# A minibinder against a beta-lactamase hydrolase-like phosphatase-like protein

Target, a beta-lactamase hydrolase-like protein phosphatase-like domain-containing protein from Gammaproteobacteria: MPPIDIDTLNLPQQGHPLAGVVTAGQPSASQFSAIKAAGVSKVINLRPATEDAGFDEAAVVQGLGMEYQVIPVAGPGDLSMNTAKALDKALYEAGDAGVLIHCASSNRVGALLALRAAWCQGASDKAALALGEAGGLTKMMPMVQQMLAEHKKE

Starting binder, 64 residues: MRRVYITEEEVRELARRAELVFSREVPGTRRGEYTFPLDEDGEARFIHVYRNRRGEYFYVEYNR

Here is the predicted structure of the unmutated complex.
Amino acid sequence: MPPIDIDTLNLPQQGHPLAGVVTAGQPSASQFSAIKAAGVSKVINLRPATEDAGFDEAAVVQGLGMEYQVIPVAGPGDLSMNTAKALDKALYEAGDAGVLIHCASSNRVGALLALRAAWCQGASDKAALALGEAGGLTKMMPMVQQMLAEHKKE
Amino acid sequence: MRRVYITEEEVRELARRAELVFSREVPGTRRGEYTFPLDEDGEARFIHVYRNRRGEYFYVEYNR
């Protein structure tokens, strides 16, 4: 299993917060061949089916021989222990596969990665937020900070 | 990109001073992937450490 060759990718809001994981906003249909060539073999899409990318992403991804999984996060209400655990399980089940996690602008990706780090792996809030930021967490940062703080009080 | 090999001792030292925030290991092999935060210059950075089939550890340097 080679590391993902992130030097060859130019994805929207591209990040590399975890070993073997690239994060991004919505790739174009034509970018998935480069994603495969860079060493990705699994794509996790956080966009629900109601968000139209303008092409059949599952068909494009699977036609290139990559695994495709959707963990829908439509908005803040879907940022929860359940979706954090689903992402954690998906990364575990990927083994040593190179993984792309994407949404529209990577903001939801970064948010869910932060929650996963804190709630599933026991990371400190500081480390979790840093991972989130590296994964594209921007506009949702204050909300994630509040969610992490409130979780500790309970 | 290029691989920079490090010793198991260096990985142990890294794990002692940095919080392991991610790992994946391939069952039945020696392969693994590990992410540690590095807190430098007030900005969070991460090191991604890989372990190959021979049990050798490395991180990757990119051209950028």

The site took in the target's N-terminal residues, the His16–Gly20 loop, the stretch around Asp96 and a largely helical patch from Arg116 to Ala134. The binder met it mainly with β-strands. All structures were computed, and every binding outcome was inferred from them rather than measured. Each mutant was compared with the working design, the best binder up to that point.

## The face of the binder's sheet

F46L shrank the binder's Phe46, which lay against target Ala130, Leu131 and Ala134. The swap was predicted to make a stronger binder, and it became the working design. Leu46 touched target Pro17 and Leu131, suggesting that a smaller hydrophobic group fitted well between loop and helix.

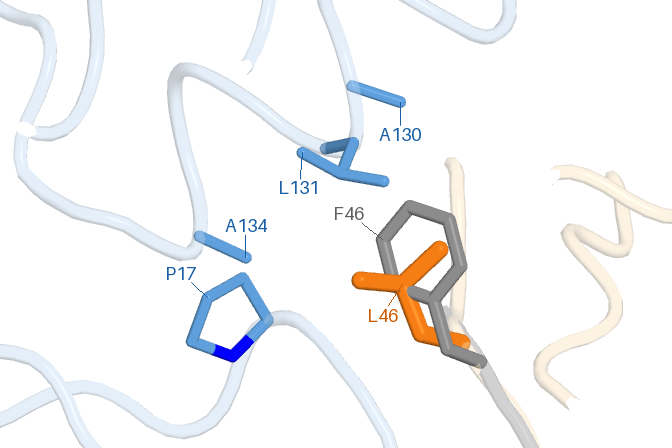
F46L beside target Pro17, Ala130, Leu131 and Ala134, with the old side chain gray, the new one orange and target residues blue. Here and below, any dashes link polar atoms that lie close in one sampled model; only those that persist from model to model count as bonds in the text.

T35M replaced the binder's Thr35, which touched target Leu18 and hydrogen-bonded to the Ala19 backbone. In predicted binding, the working design had a large advantage. The mutant could not be placed reliably, perhaps because methionine is longer and lacks the hydroxyl.

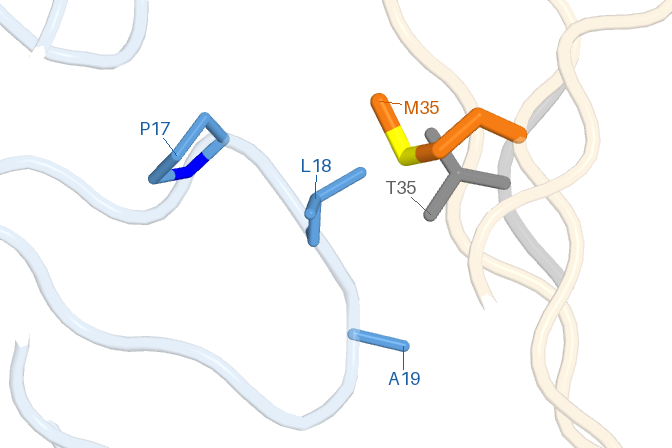
T35M beside target Pro17, Leu18 and Ala19.

E19I removed the binder's Glu19, which touched target Ala123 and hydrogen-bonded to Ser124. This mutant was expected to bind about as tightly as the working design and was not kept. Ile19 only grazed target Ser124 and Ala127, while binder Leu20 picked up Ala123. The hydrogen bonds seemed dispensable.

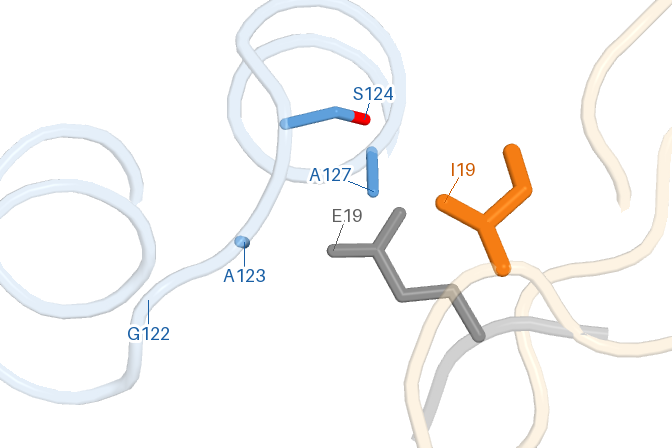
E19I beside target Ala123, Ser124 and Ala127.

## Around the target's His16–Gly20 loop

D39R/H48D reversed the charge of binder Asp39, salt-bridged to target Lys126, and replaced binder His48, which lay along target His16–Ala19 and hydrogen-bonded to its backbone. The prediction was much worse, and no dependable complex emerged. Repulsion from the lysine, loss of the histidine's fit, or both could have been responsible.

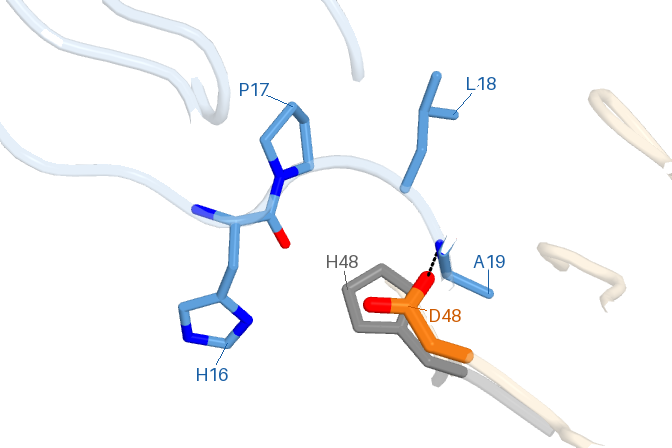
H48D beside target His16, Pro17, Leu18 and Ala19.

Y50P changed the binder's Tyr50, which rested on target Pro3 and Ala19. The swap left a far weaker predicted binder, with no trustworthy placement. Proline removed the aromatic ring and a backbone NH, so it may have harmed both the packing and the strand.

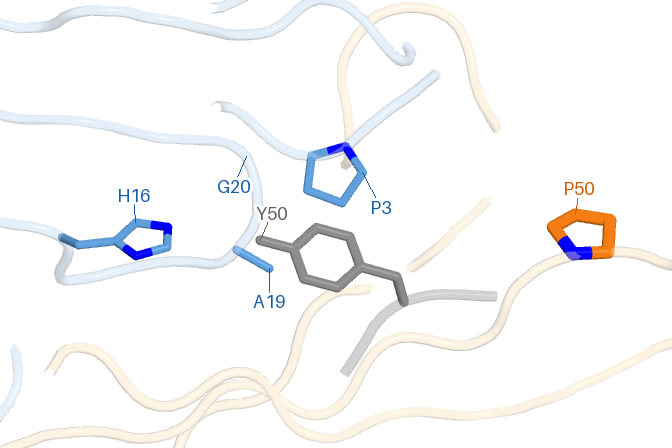
Y50P, laid onto the earlier design's pose, beside target Pro3, His16, Ala19 and Gly20.

H48F/Y50E altered both binder residues flanking target Ala19, the loop-bonding histidine and the tyrosine on Pro3. The computed comparison strongly favored the working design, and the mutant's position was uncertain. Phenylalanine cannot make histidine's side-chain hydrogen bonds, and glutamate would bring charge to a nonpolar spot, but the effects were not separated.

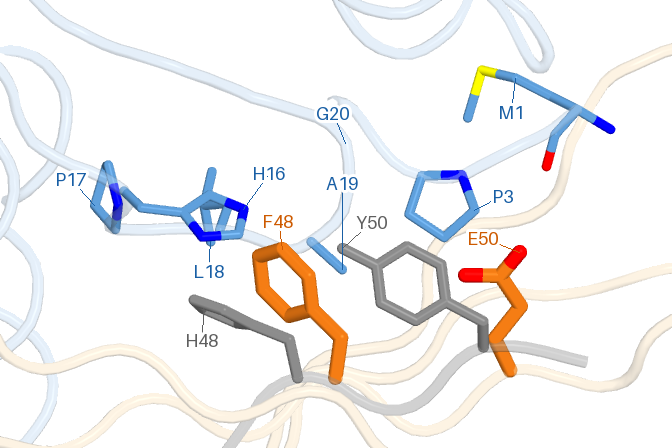
H48F/Y50E, laid onto the earlier design's pose, beside target Pro3 and His16–Gly20.

T35L/F58L replaced binder Thr35, bonded to the target's Ala19 backbone, and binder Phe58, which touched target Pro3. This mutant was predicted to bind far less tightly and found no convincing arrangement. As with methionine, the missing hydroxyl was a plausible cause, though Leu58 may have contributed.

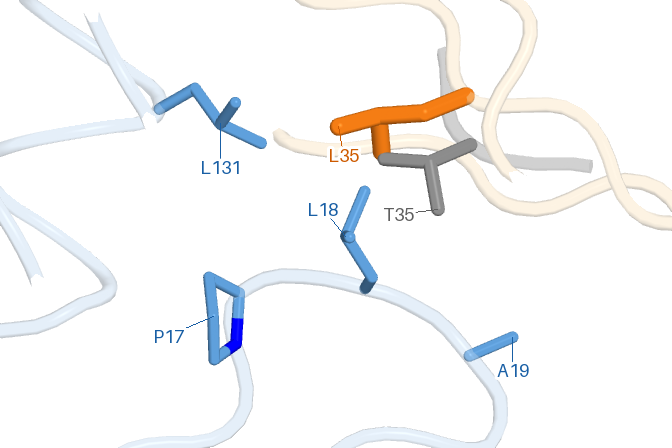
T35L beside target Pro17, Leu18, Ala19 and Leu131.

## From Asp96 across to the helical patch

F22R/V26Y changed binder Phe22, against target Leu18 and Arg116, and binder Val26, against target Asp96. In a word, the prediction was worse. Tyr26 touched target Gly95 and Asp96 and hydrogen-bonded to the Gly95 backbone, but Arg22 only brushed Leu18, Arg116 and Gln121. A positive charge near Arg116 may have outweighed the added bond.

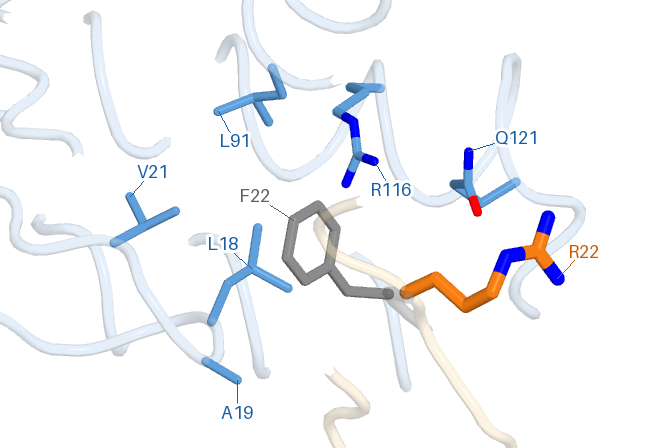
F22R beside target Leu18, Arg116 and Gln121.

P37V replaced the binder's Pro37, a strand residue touching target Ala127. The swap gave a much stronger predicted binder and was carried forward. Val37 touched the same alanine, so the contacts did not explain the gain. Valine suits β-strands far better than proline and may have steadied the sheet.

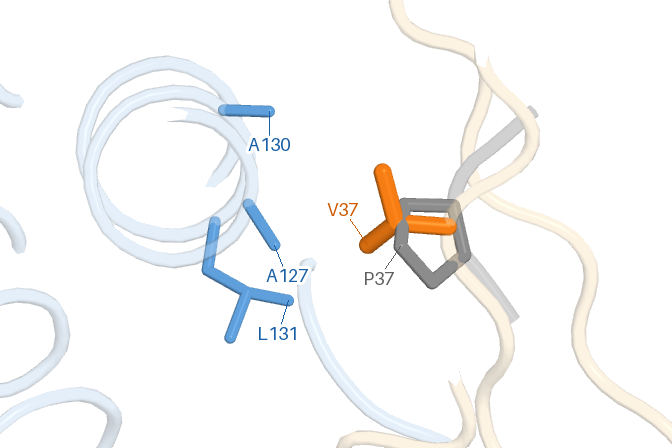
P37V beside target Ala127, Ala130 and Leu131.

E33M/L46F changed binder Glu33, on target Ala19, and restored phenylalanine at binder Leu46, then touching target Pro17, Leu131 and Ala134. Predicted binding was a tie, and the working design stayed. Met33 touched target Ala19 and Asp96, Phe46 regained its original contacts, and binder Val37 lost Ala127. Since leucine had earlier beaten phenylalanine, Met33 might have offset a loss.

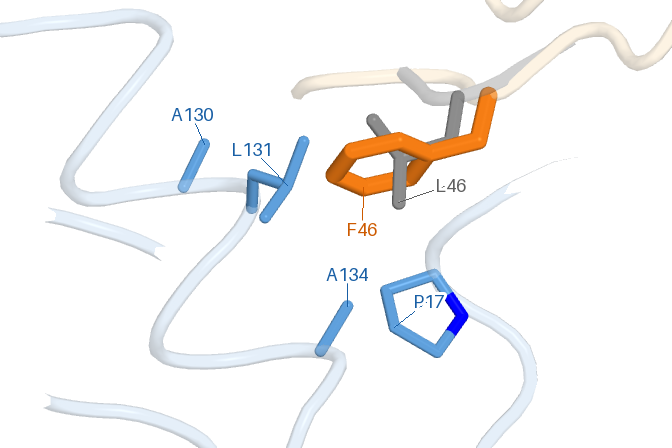
L46F beside target Pro17, Ala130, Leu131 and Ala134.

R31Q/H48V replaced binder Arg31, which touched target Met1 and salt-bridged to Asp96, along with the loop-bonding binder His48. This mutant was expected to bind much less tightly, and its docking was unreliable. Valine could not reproduce the histidine's hydrogen bonds, a possible cause that this pair did not isolate.

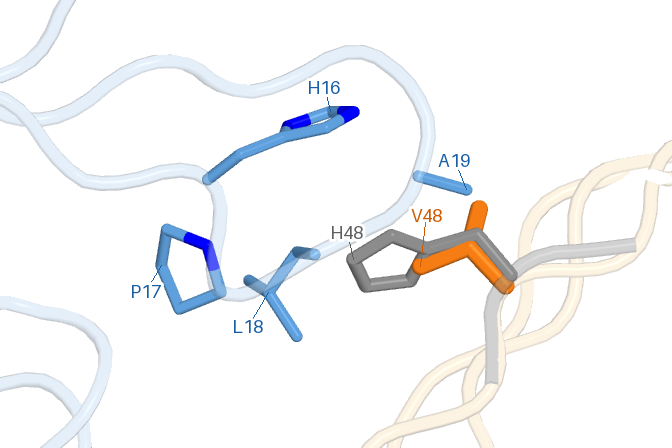
H48V beside target His16, Pro17, Leu18 and Ala19.

## The rim of the interface

M1R/E19Q changed binder Met1, which lay along target Pro3–Asp5 and made a backbone hydrogen bond to Asp7, and binder Glu19, bonded to target Ser124. The prediction was neutral, and neither substitution was kept. Arg1 traded broader contact for a salt bridge with target Asp5, while Gln19 preserved the Ser124 bonds, apparently without needing a charge.

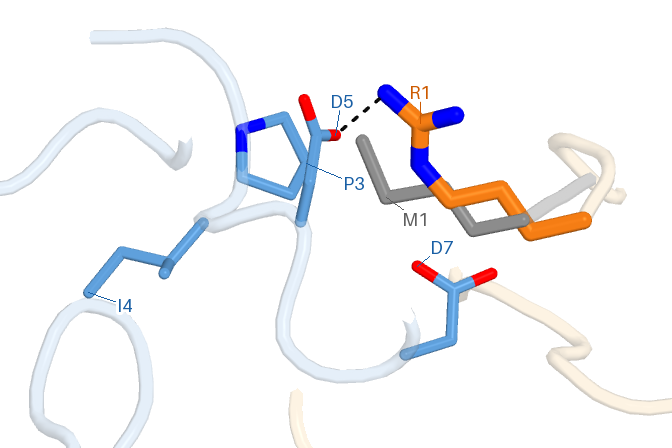
M1R beside target Pro3, Ile4, Asp5 and Asp7.

F22Y added a hydroxyl to binder Phe22, next to target Leu18 and Arg116. The swap left an equally good binder in the model and was set aside. Tyr22 kept both contacts, and its hydroxyl seemed to find no partner.

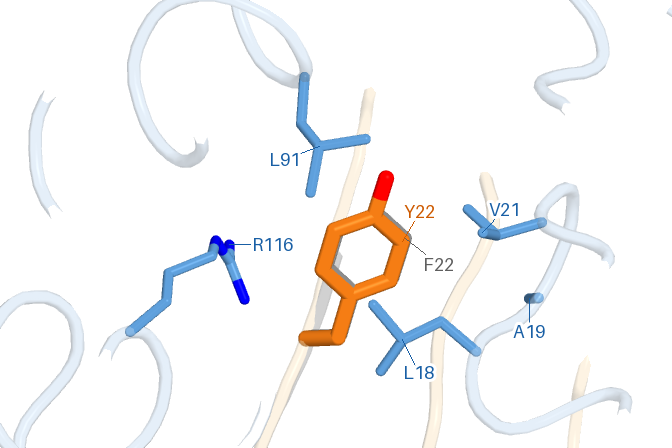
F22Y beside target Leu18, Leu91 and Arg116.

R31I replaced the binder arginine that touched target Met1 and paired with Asp96. Neither design had a predicted advantage, so Arg31 stayed. Ile31 still touched Asp96, and small contacts shifted elsewhere. The salt bridge appeared expendable, which pointed toward His48 as the likelier cause of the R31Q/H48V result.

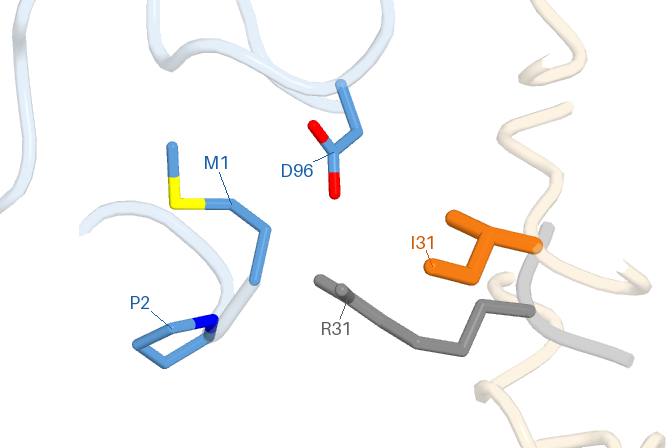
R31I beside target Met1, Pro2 and Asp96.

## The helical patch and the neighboring loop

E19Y/V37N changed binder Glu19, bonded to target Ser124, and binder Val37, on target Ala127. This mutant was predicted to bind far less tightly. Tyr19 hydrogen-bonded to the target's Gln121–Ala123 backbone, and Asn37 still touched Ala127. Asparagine is polar and a poor strand former, making it a suspect, though the bulky tyrosine could not be cleared.

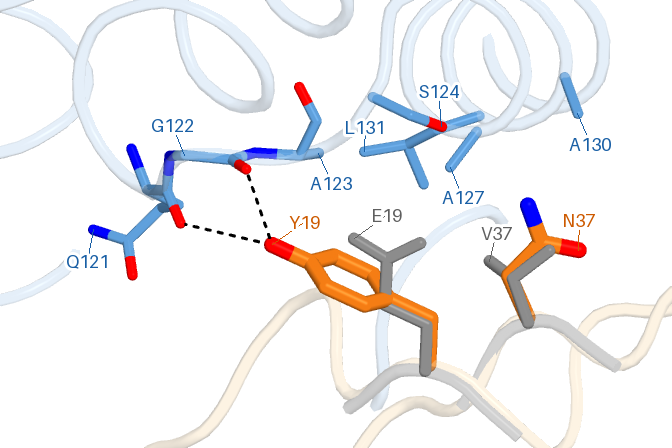
E19Y/V37N beside target Gln121–Ser124 and Ala127.

L46W enlarged binder Leu46, which sat among target Pro17, Leu131 and Ala134. The computed outcome was much worse. Trp46 kept only Ala134, suggesting that the indole was too large for the space between loop and helix.

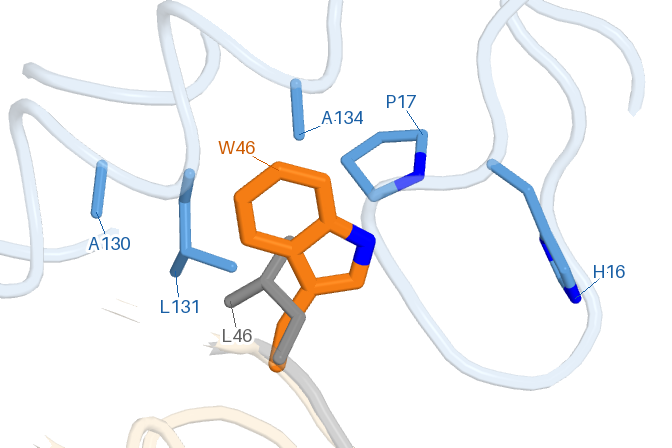
L46W beside target Pro17, Leu131 and Ala134.

F22V/E33M replaced binder Phe22, against target Leu18 and Arg116, and binder Glu33, on target Ala19. The pair made a stronger predicted binder and became the working design. Val22 formed a backbone hydrogen bond to target Arg116, Met33 touched Pro2 and Ala19, and binder Val21 gained Leu18, Ala117 and Gln121. Losing the ring may have let the strand settle closer while methionine added nonpolar contact, but neither substitution was tested alone.

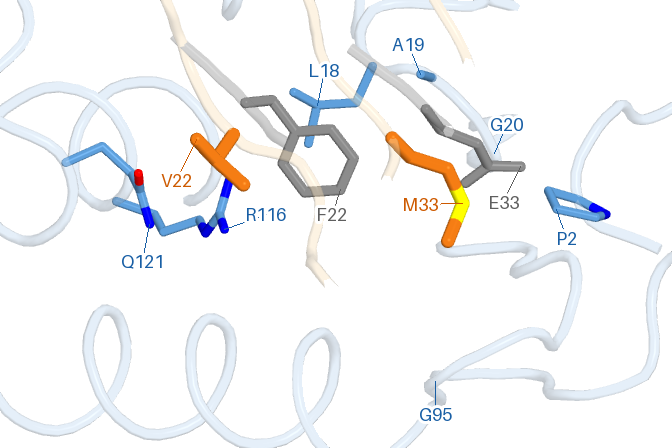
F22V/E33M beside target Pro2, Leu18, Ala19, Arg116 and Gln121.

T35L/Y50I changed binder Thr35, bonded to the target's Ala19 backbone, and binder Tyr50, which by then touched target Pro2, Pro3 and Ala19 and hydrogen-bonded to the Gly20 backbone. Predicted binding favored the working design by a wide margin. Leu35 touched target Leu18 and Leu131, and Ile50 kept Pro3 and Ala19, but both hydrogen bonds vanished. Hydrophobic contact apparently could not replace them.

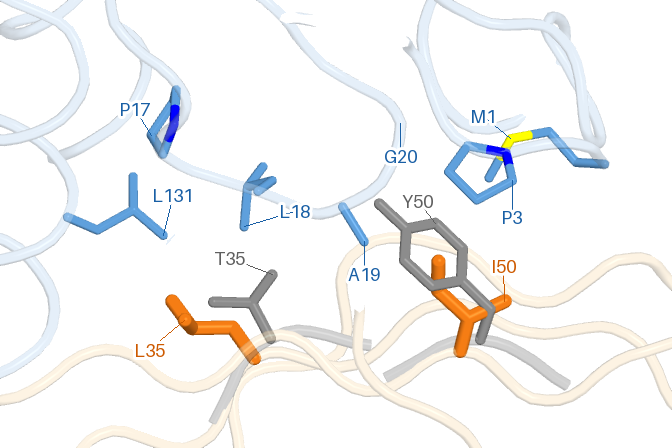
T35L/Y50I beside target Pro3, Leu18, Ala19, Gly20 and Leu131.

## What the predictions favored

The best design carried F22V/E33M/P37V/F46L. It had a confidently modelled interface and was predicted to bind far better than the starting binder.

Final binder: MRRVYITEEEVRELARRAELVVSREVPGTRRGMYTFVLDEDGEARLIHVYRNRRGEYFYVEYNR

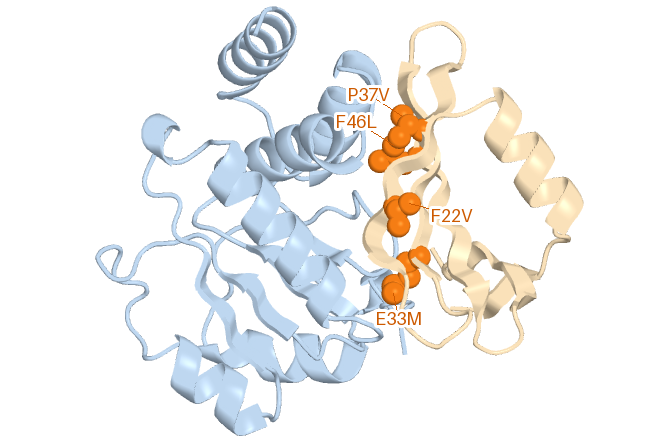
The final complex, with the target pale blue, the binder pale orange and side chains that differ from the start as orange spheres.

The predictions favored a binder that gripped the target's His16–Gly20 loop through Thr35, His48 and Tyr50, side chains that combined packing with hydrogen bonds to the target backbone. Every mutant altering one of them fared far worse, although His48 was only changed alongside other residues.

Toward the target's helices, the models preferred modest hydrophobic side chains, with valine at binder position 37 and leucine at 46. Val22 and Met33 were favored as a pair. Binder positions 1, 19 and 31 tolerated some changes, and an added or lost salt bridge there seemed to matter little.

The choices to avoid were proline at binder positions 37 and 50, tryptophan at 46, and longer nonpolar residues at 35. On the weaker evidence of paired substitutions, the predictions also disfavored arginine at 22 or 39 and asparagine at 37.